Interviewer: The target is an Ig-like domain-containing protein from Nocardia.

Its sequence: MNTARFSGTALAVSALVGAATLLTAPTVSAYITAVTPTPGIGLGGASYGTGCTYKVTITGAPGDRVWMEDLVFVNGQYDHNAGPTVFGPVREIEGQPGKFTVDWTPNAIGDHWVSAGHNPATREGASVKVTVTRGINLGSSCIAVP

The starting minibinder: DLVDKLIEIMKKLLTMMGLSEDVLDEFREIFKGFSEEFREEIFEILEHIYKEFQEARENNDKAKMKYLTKIFKEVLAELAEKGEAAAEEELIKN

A model of the two together, with the target as the first chain:
């Protein structure tokens, strides 16, 4: 007589749910792993315009100190000092540890490397190349034109 | 002169997109209240929308035509709001 055909399935399902939760845990990284400027309104395929402000999302570890850099290609060279400071304060998103935002207002037309890292001296981190065109600011909207 | 060009291209866009032209007289007054530099910026936006809409129509790109119509409507709404703010500023100065 052995009727113990139960209930390992229910426990296994609970364990799988718990394991799935652990598999979706926030990324922990020694480096900034992503930097993503949100594209704005544009014409002719443009997404970023000068004088328009874009939200940049940065992925790193909870509590990271994030250094932002914008290198613009001007006259055959990249120049990180081509204008005034183009970033606002970096803020960690409440309720999303390791996710940060910063406002970015590009001030030069051309190819930009937008970078985020821990320390400007090491140049380690994430970067993305985007093309900035002329922006026209209407007030509540700012439109990139080619 | 540039106000006339703005009204002309705005009328072409409204017709091409199947939108009402009832607002043209209102926008003539709004454009008159803007600086020449801002009128030039508006014209640049509208000219890009016009050319891209014609291209999208030639290519039967319905999604692009819908996007451009949305942008055009947003531009008109922003210009109307900015025209009201400009009128208030002028009254305060006088």
């Amino acid at each position: 007589m052995n009727t113990a055909r139960f209930s390992g399935t229910a426990l296994a399902v609970s364990a799988l749910v718990g394991a799935a939760t652990l598999l979706t845990a926030p990324t922990v990284s020694a480096y900034i792993t992503a930097v993503t400027p949100t594209p704005g309104i544009g014409l002719g395929g443009a997404s970023y315009g000068t004088g328009c402000t874009y939200k940049v999302t940065i992925t790193g570890a909870p509590g990271d100190r994030v250094w932002m850099e914008d290198l613009v290609f001007v006259n055959g060279q990249y120049d990180h000092n081509a204008g005034p400071t183009v970033f606002g304060p970096v803020r960690e998103i409440e309720g999303q540890p390791g996710k940060f935002t910063v406002d970015w207002t590009p001030n030069a037309i051309g190819d930009h490397w937008v970078s985020a890292g821990h320390n400007p001296a090491t140049r380690e981190g994430a970067s993305v190349k985007v093309t900035v065109t002329r922006g026209i600011n209407l007030g509540s909207s700012c439109i990139a034109v080619p | 002169d540039l106000v006339d060009k703005l009204i002309e291209i705005m009328k072409k866009l409204l017709t091409m997109m199947g939108l009402s032209e009832d607002v043209l007289d209102e926008f003539r007054e709004i454009f008159k209240g803007f600086s020449e530099e801002f009128r030039e910026e508006i014209f640049e936006i509208l000219e890009h929308i016009y050319k891209e809409f014609q291209e999208a129509r030639e290519n039967n790109d319905k999604a692009k035509m819908k996007y451009l119509t949305k942008i055009f409507k947003e531009v008109l709404a922003e210009l109307a709001e900015k025209g009201e703010a400009a009128a208030e500023e002028e009254l305060i100065k006088n």

Designer: All structures and effects on binding here are a model's presumably reasonable guesses, not measurements.

Interviewer: In binder helix 3, Phe38 touches target Leu138, while Glu52 touches target Leu43 and hydrogen-bonds to the target's Gly44 backbone. What does Phe38Leu+Glu52Ser do?

Designer: It is predicted to be strongly deleterious. No reliable binding mode emerges. Both side chains shrink, perhaps weakening both ends of the interface.

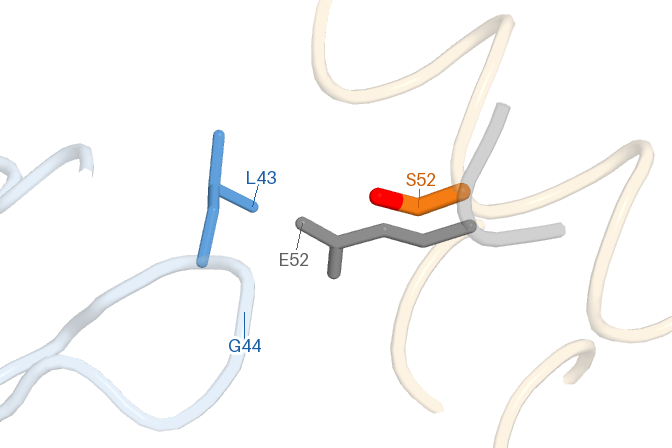
Glu52Ser near target Leu43 and Gly44, with the old side chain gray, the new one orange and target residues blue. Dashes in these pictures mark polar contacts in a single prediction; the text goes by what most predictions agree on, which may be fewer bonds.

Interviewer: Binder Glu44, also in helix 3, forms a salt bridge with target Arg134. What about Glu44Ala+Glu52Phe?

Designer: The modelled interface deteriorates. The phenylalanine meets target Leu43, Gly44 and Pro146, but that apparently cannot offset losing the salt bridge and backbone hydrogen bond.

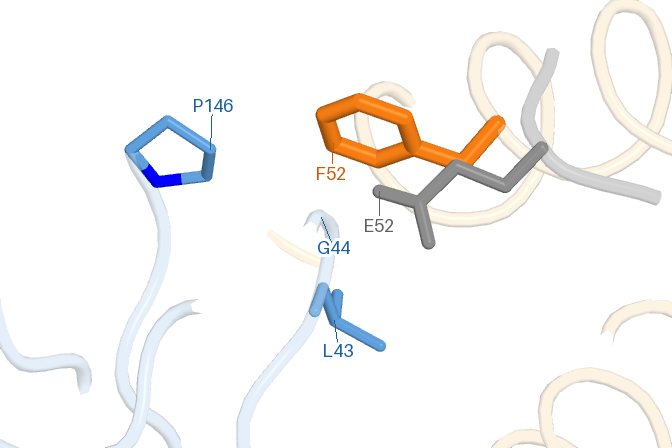
Glu52Phe with target Leu43, Gly44 and Pro146.

Interviewer: And replacing that bridging glutamate through Glu44Pro?

Designer: This variant is predicted to bind far more weakly, so the starting design stays. No convincing complex forms, probably because proline disrupts the helix besides removing the charge.

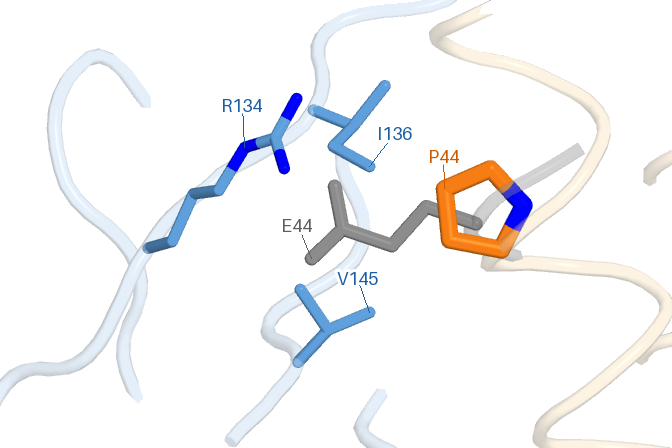
Glu44Pro with target Arg134, Ile136 and Val145.

Interviewer: What does Glu52Asp do, beside target Leu43 and Gly44?

Designer: It is predicted to be strongly beneficial, giving the best design so far. Aspartate leaves target Leu43 but keeps the Gly44 bond. In binder helix 4, Lys82 gains a hydrogen bond to the target's Leu138 backbone, while Tyr67 loses one to target Gly42. The shorter side chain may let the binder seat better.

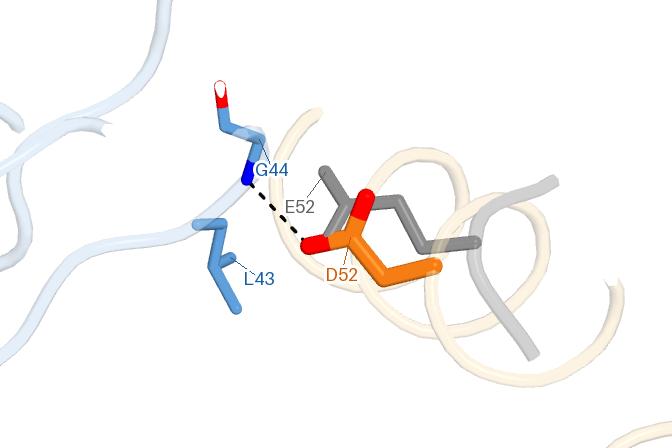
Glu52Asp with target Leu43 and Gly44.

Interviewer: In helix 3, binder Glu41 now touches target Ile136, and binder His48 lies against target Leu43, Val145 and Pro146. How does Glu41Asp+His48Tyr fare?

Designer: The modelled interface improves, and both mutations carry forward. Aspartate adds a salt bridge to target Arg134, while tyrosine may cover the same hydrophobic patch more fully. Either could be responsible.

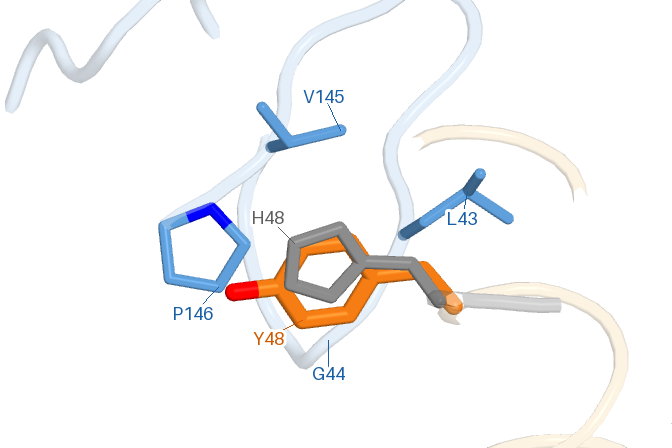
His48Tyr with target Leu43, Gly44, Val145 and Pro146.

Interviewer: Binder Glu78, in helix 4, hydrogen-bonds to the target loop from Gly139 to Ser141. Binder Phe38 meets target Leu138, and binder Glu44 meets target Arg134 and Ile136. What about Phe38Tyr+Glu44Ile+Glu78Tyr?

Designer: Binding is predicted to be much weaker. Binder Tyr38 bonds to the target's Leu138 backbone, but binder Lys82 lets go of it. Position 44's salt bridge and position 78's hydrogen bonds also vanish, and these losses probably outweigh the gain.

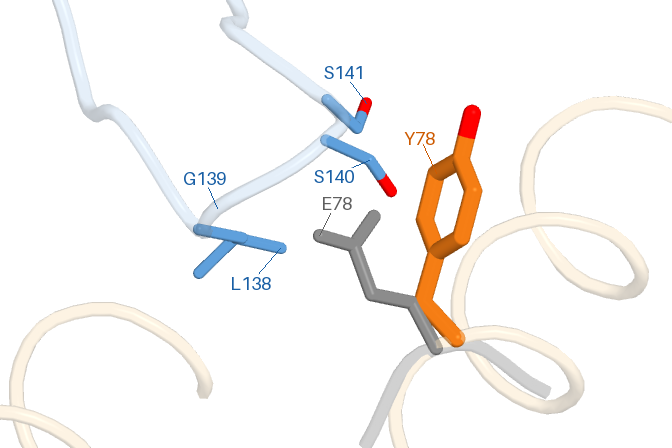
Glu78Tyr with target Leu138, Gly139, Ser140 and Ser141.

Interviewer: Asp52Trp+Lys82Val changes the residues bonded to the target backbone at Gly44 and Leu138. What happens?

Designer: The pair is predicted to be highly deleterious. The binder's placement becomes uncertain. Valine's side chain cannot hydrogen-bond, and tryptophan may be too bulky.

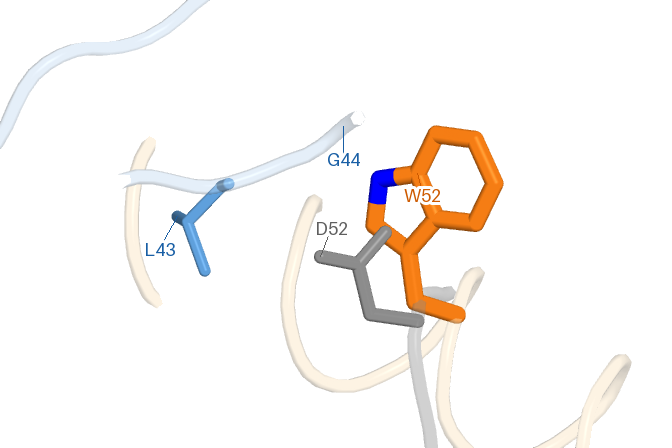
Asp52Trp with target Leu43 and Gly44.

Interviewer: Binder Asp41 contacts target Arg134 and Ile136. What about Asp41Leu?

Designer: It is predicted to be neutral, and aspartate stays. Leucine still rests on target Ile136, so the salt bridge seems dispensable, or hydrophobic contact compensates.

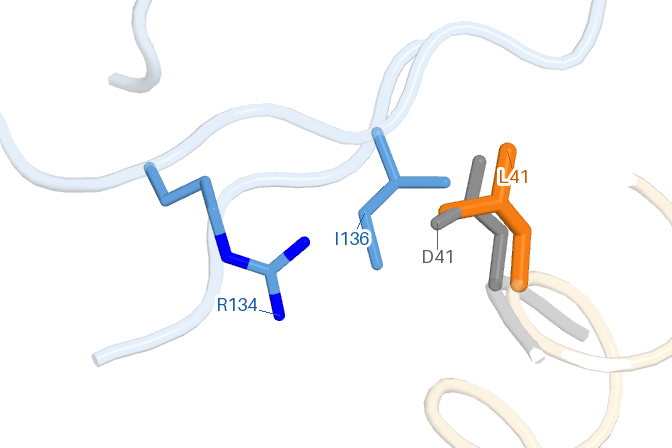
Asp41Leu with target Arg134 and Ile136.

Interviewer: Met16Leu+Asp41Glu+Tyr48His changes a helix 1 residue with no stable target contact, and restores the original residues facing target Ile136 and Val145. The result?

Designer: It is predicted to bind more weakly. Position 41 loses its salt bridge, while histidine keeps tyrosine's partners. Since Asp41Leu tolerates that loss, the smaller ring is a plausible cause, though no mutation is isolated.

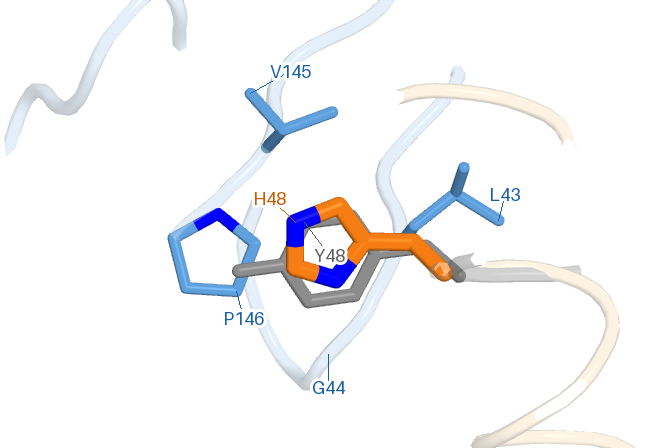
Tyr48His with target Leu43, Gly44, Val145 and Pro146.

Interviewer: What about Glu78Phe alone, where glutamate bonds to the target's serine-containing loop?

Designer: The modelled interface deteriorates sharply. No dependable arrangement remains, probably because a phenyl ring cannot accept the loop's hydrogen bonds as a carboxylate does.

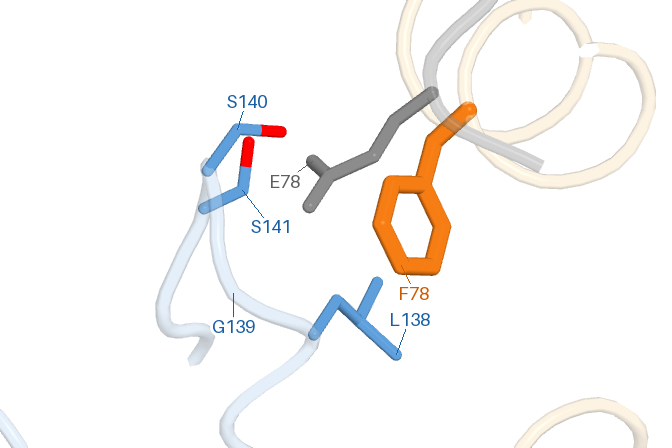
Glu78Phe with target Leu138, Gly139, Ser140 and Ser141.

Interviewer: Binder Asp52 bonds to target Gly44, and binder Tyr67 only grazes target Ile41. How does Asp52Gln+Tyr67Phe do?

Designer: It is predicted to bind far more weakly. The model cannot place it reliably. I suspect the longer, uncharged glutamine, but the lost tyrosine hydroxyl is not tested separately here.

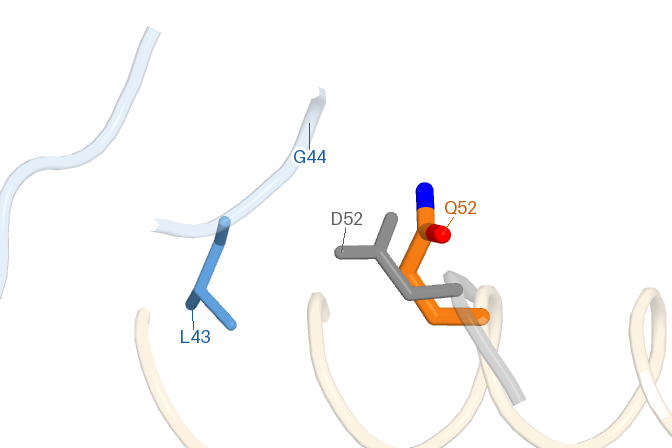
Asp52Gln with target Leu43 and Gly44.

Interviewer: And Tyr67His alone, at that glancing contact?

Designer: It is predicted to be neutral and is not kept. Histidine makes no lasting target contact, suggesting that the tyrosine contributes little.

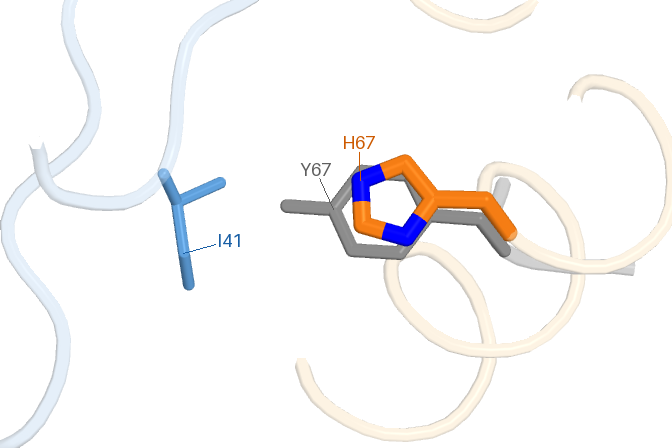
Tyr67His with target Ile41.

Interviewer: Phe38Tyr+Glu78Asp alters the residues touching target Leu138 and the adjoining serines. What follows?

Designer: The modelled interface deteriorates. Aspartate still bonds to target Ser141 but seems too short to bond to Gly139 and Ser140. Binder Tyr38 again bonds to target Leu138 while binder Lys82 loses contact, so either mutation may contribute.

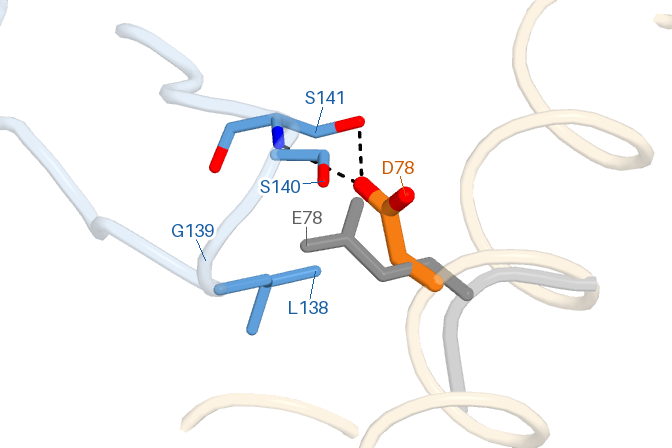
Glu78Asp with target Leu138, Gly139, Ser140 and Ser141.

Interviewer: Binder Ile9, in helix 1, has no consistent target contact, and binder Tyr67 still skims target Ile41. What about Ile9Leu+Tyr67Lys?

Designer: Predicted binding is about the same, so neither is adopted. Neither new residue steadily engages the target, which probably explains it.

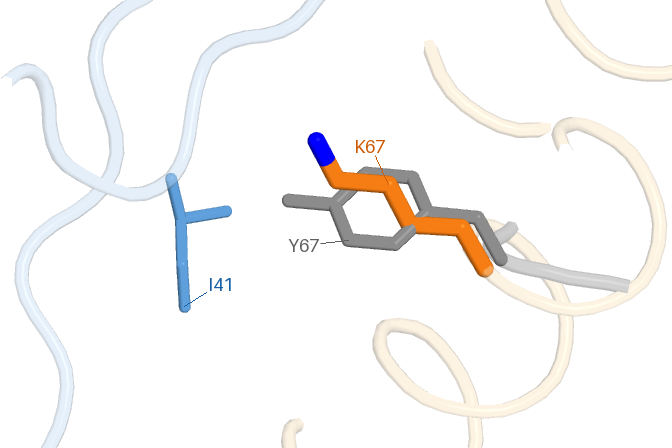
Tyr67Lys with target Ile41.

Interviewer: Binder Ile45, in helix 3, nestles among target Ile136, Leu138 and Ile143. What if it changes along with the loop-binding glutamate, in Ile45Tyr+Glu78Trp?

Designer: That is predicted to be severely deleterious. No trustworthy complex appears. Tyrosine may crowd the hydrophobic patch, although losing the glutamate could suffice.

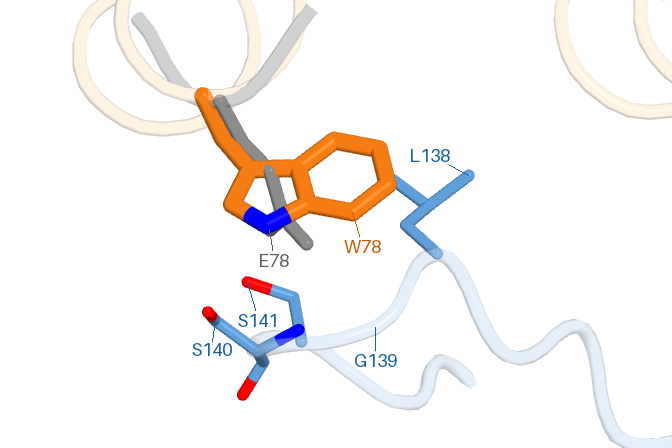
Glu78Trp, with the variant laid onto the earlier design's pose, beside target Leu138, Gly139, Ser140 and Ser141.

Interviewer: What does Phe38Ile do, where the ring leans on target Leu138?

Designer: It is predicted to be neutral, and phenylalanine stays. The contact fades, perhaps harmlessly because binder Ile45 and Val75 also cover that leucine.

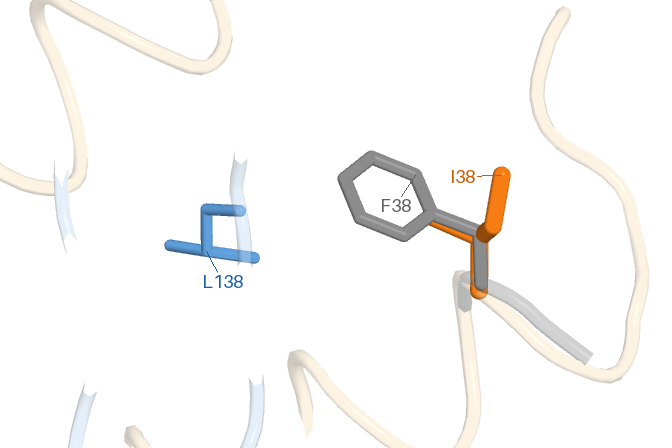
Phe38Ile with target Leu138.

Interviewer: In helix 4, binder Ile71 touches target Ile41, while binder Glu78 holds the serine loop. What about Ile71Tyr+Glu78Leu?

Designer: The variant is predicted to bind much more weakly. Tyrosine additionally reaches target Ile143 and leucine touches target Leu138, but binder positions 78 and 82 lose their hydrogen bonds. Packing seems a poor substitute for them.

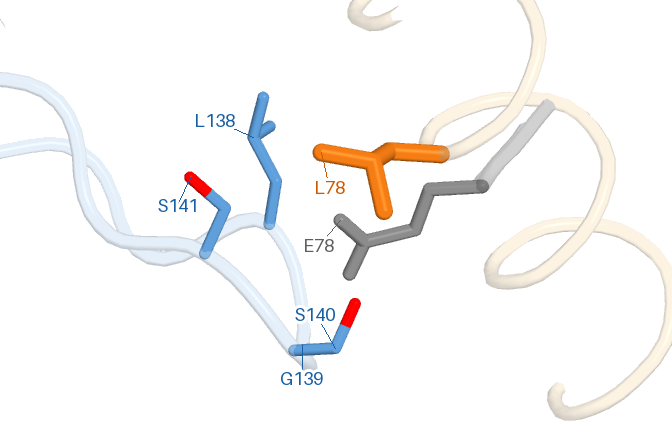
Glu78Leu with target Leu138, Gly139, Ser140 and Ser141.

Interviewer: Binder Glu44 contacts target Arg134 and Ile136. Binder Ile71 rests on target Ile41, which binder Glu74, also in helix 4, just brushes. How does Glu44Ile+Ile71Val+Glu74Ile fare?

Designer: It is predicted to bind more tightly, and all three mutations are kept. Binder Ile44 gives up the salt bridge and lies against target Ile136 and Val145. Binder Val71 retains target Ile41, and binder Ile74 grazes target Ser141. Binder Glu78 gains packing against that serine but loses its bond to target Gly139. Better hydrophobic coverage may explain the gain, though no single mutation can be credited.

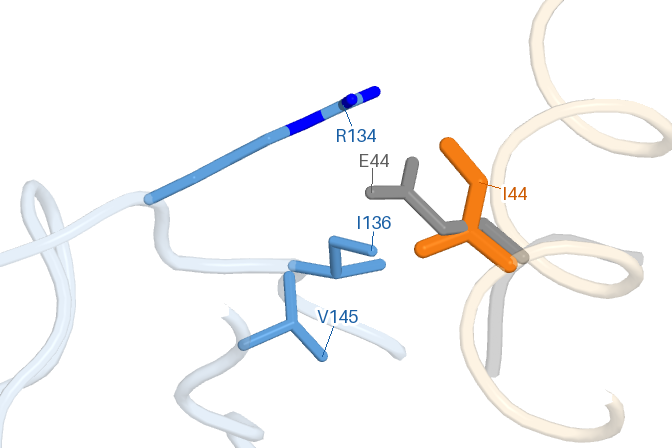
Glu44Ile with target Arg134, Ile136 and Val145.

Interviewer: Which design is best overall?

Designer: This last one, Glu41Asp+Glu44Ile+His48Tyr+Glu52Asp+Ile71Val+Glu74Ile. It has a confidently modelled interface and is predicted to bind far more tightly than the starting design.

Its sequence: DLVDKLIEIMKKLLTMMGLSEDVLDEFREIFKGFSEEFREDIFIILEYIYKDFQEARENNDKAKMKYLTKVFKIVLAELAEKGEAAAEEELIKN

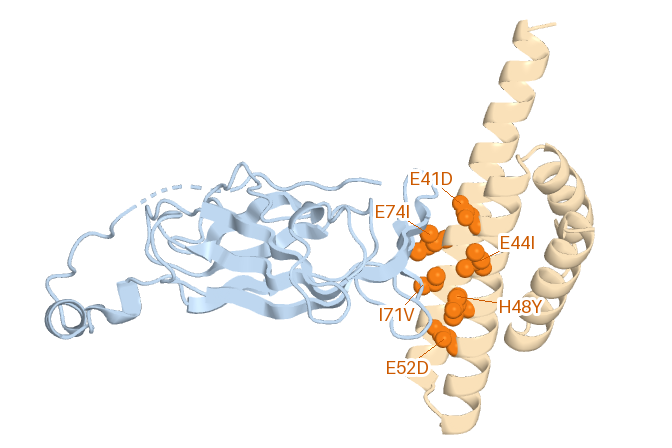
The final complex, with the target pale blue, the binder pale orange and side chains that differ from the start as orange spheres.

Interviewer: What does this target want from a binder?

Designer: The predictions favor a hydrophobic center flanked by carboxylates that hydrogen-bond to target loops. Length appears to matter: a short aspartate at binder position 52 for the target's Gly44 backbone, and a longer glutamate at 78 for target Ser140 and Ser141. Binder Lys82 adds a bond to the target's Leu138 backbone.

In between, they favor aliphatic residues at binder positions 44, 45, 49, 71 and 75, covering target Ile41, Leu43, Ile136, Leu138, Ile143 and Val145. Binder Tyr48 extends that cover to target Pro146. Evidence for this center is less direct, since positions 49 and 75 are never varied and the favored mutations come in combinations. Binder positions 38, 41 and 67 tolerate some change, and salt bridges to target Arg134 look individually optional.

The predictions argue against proline within helix 3, against replacing either anchoring carboxylate with an uncharged residue, and above all against an aromatic or other hydrophobic side chain at binder position 78.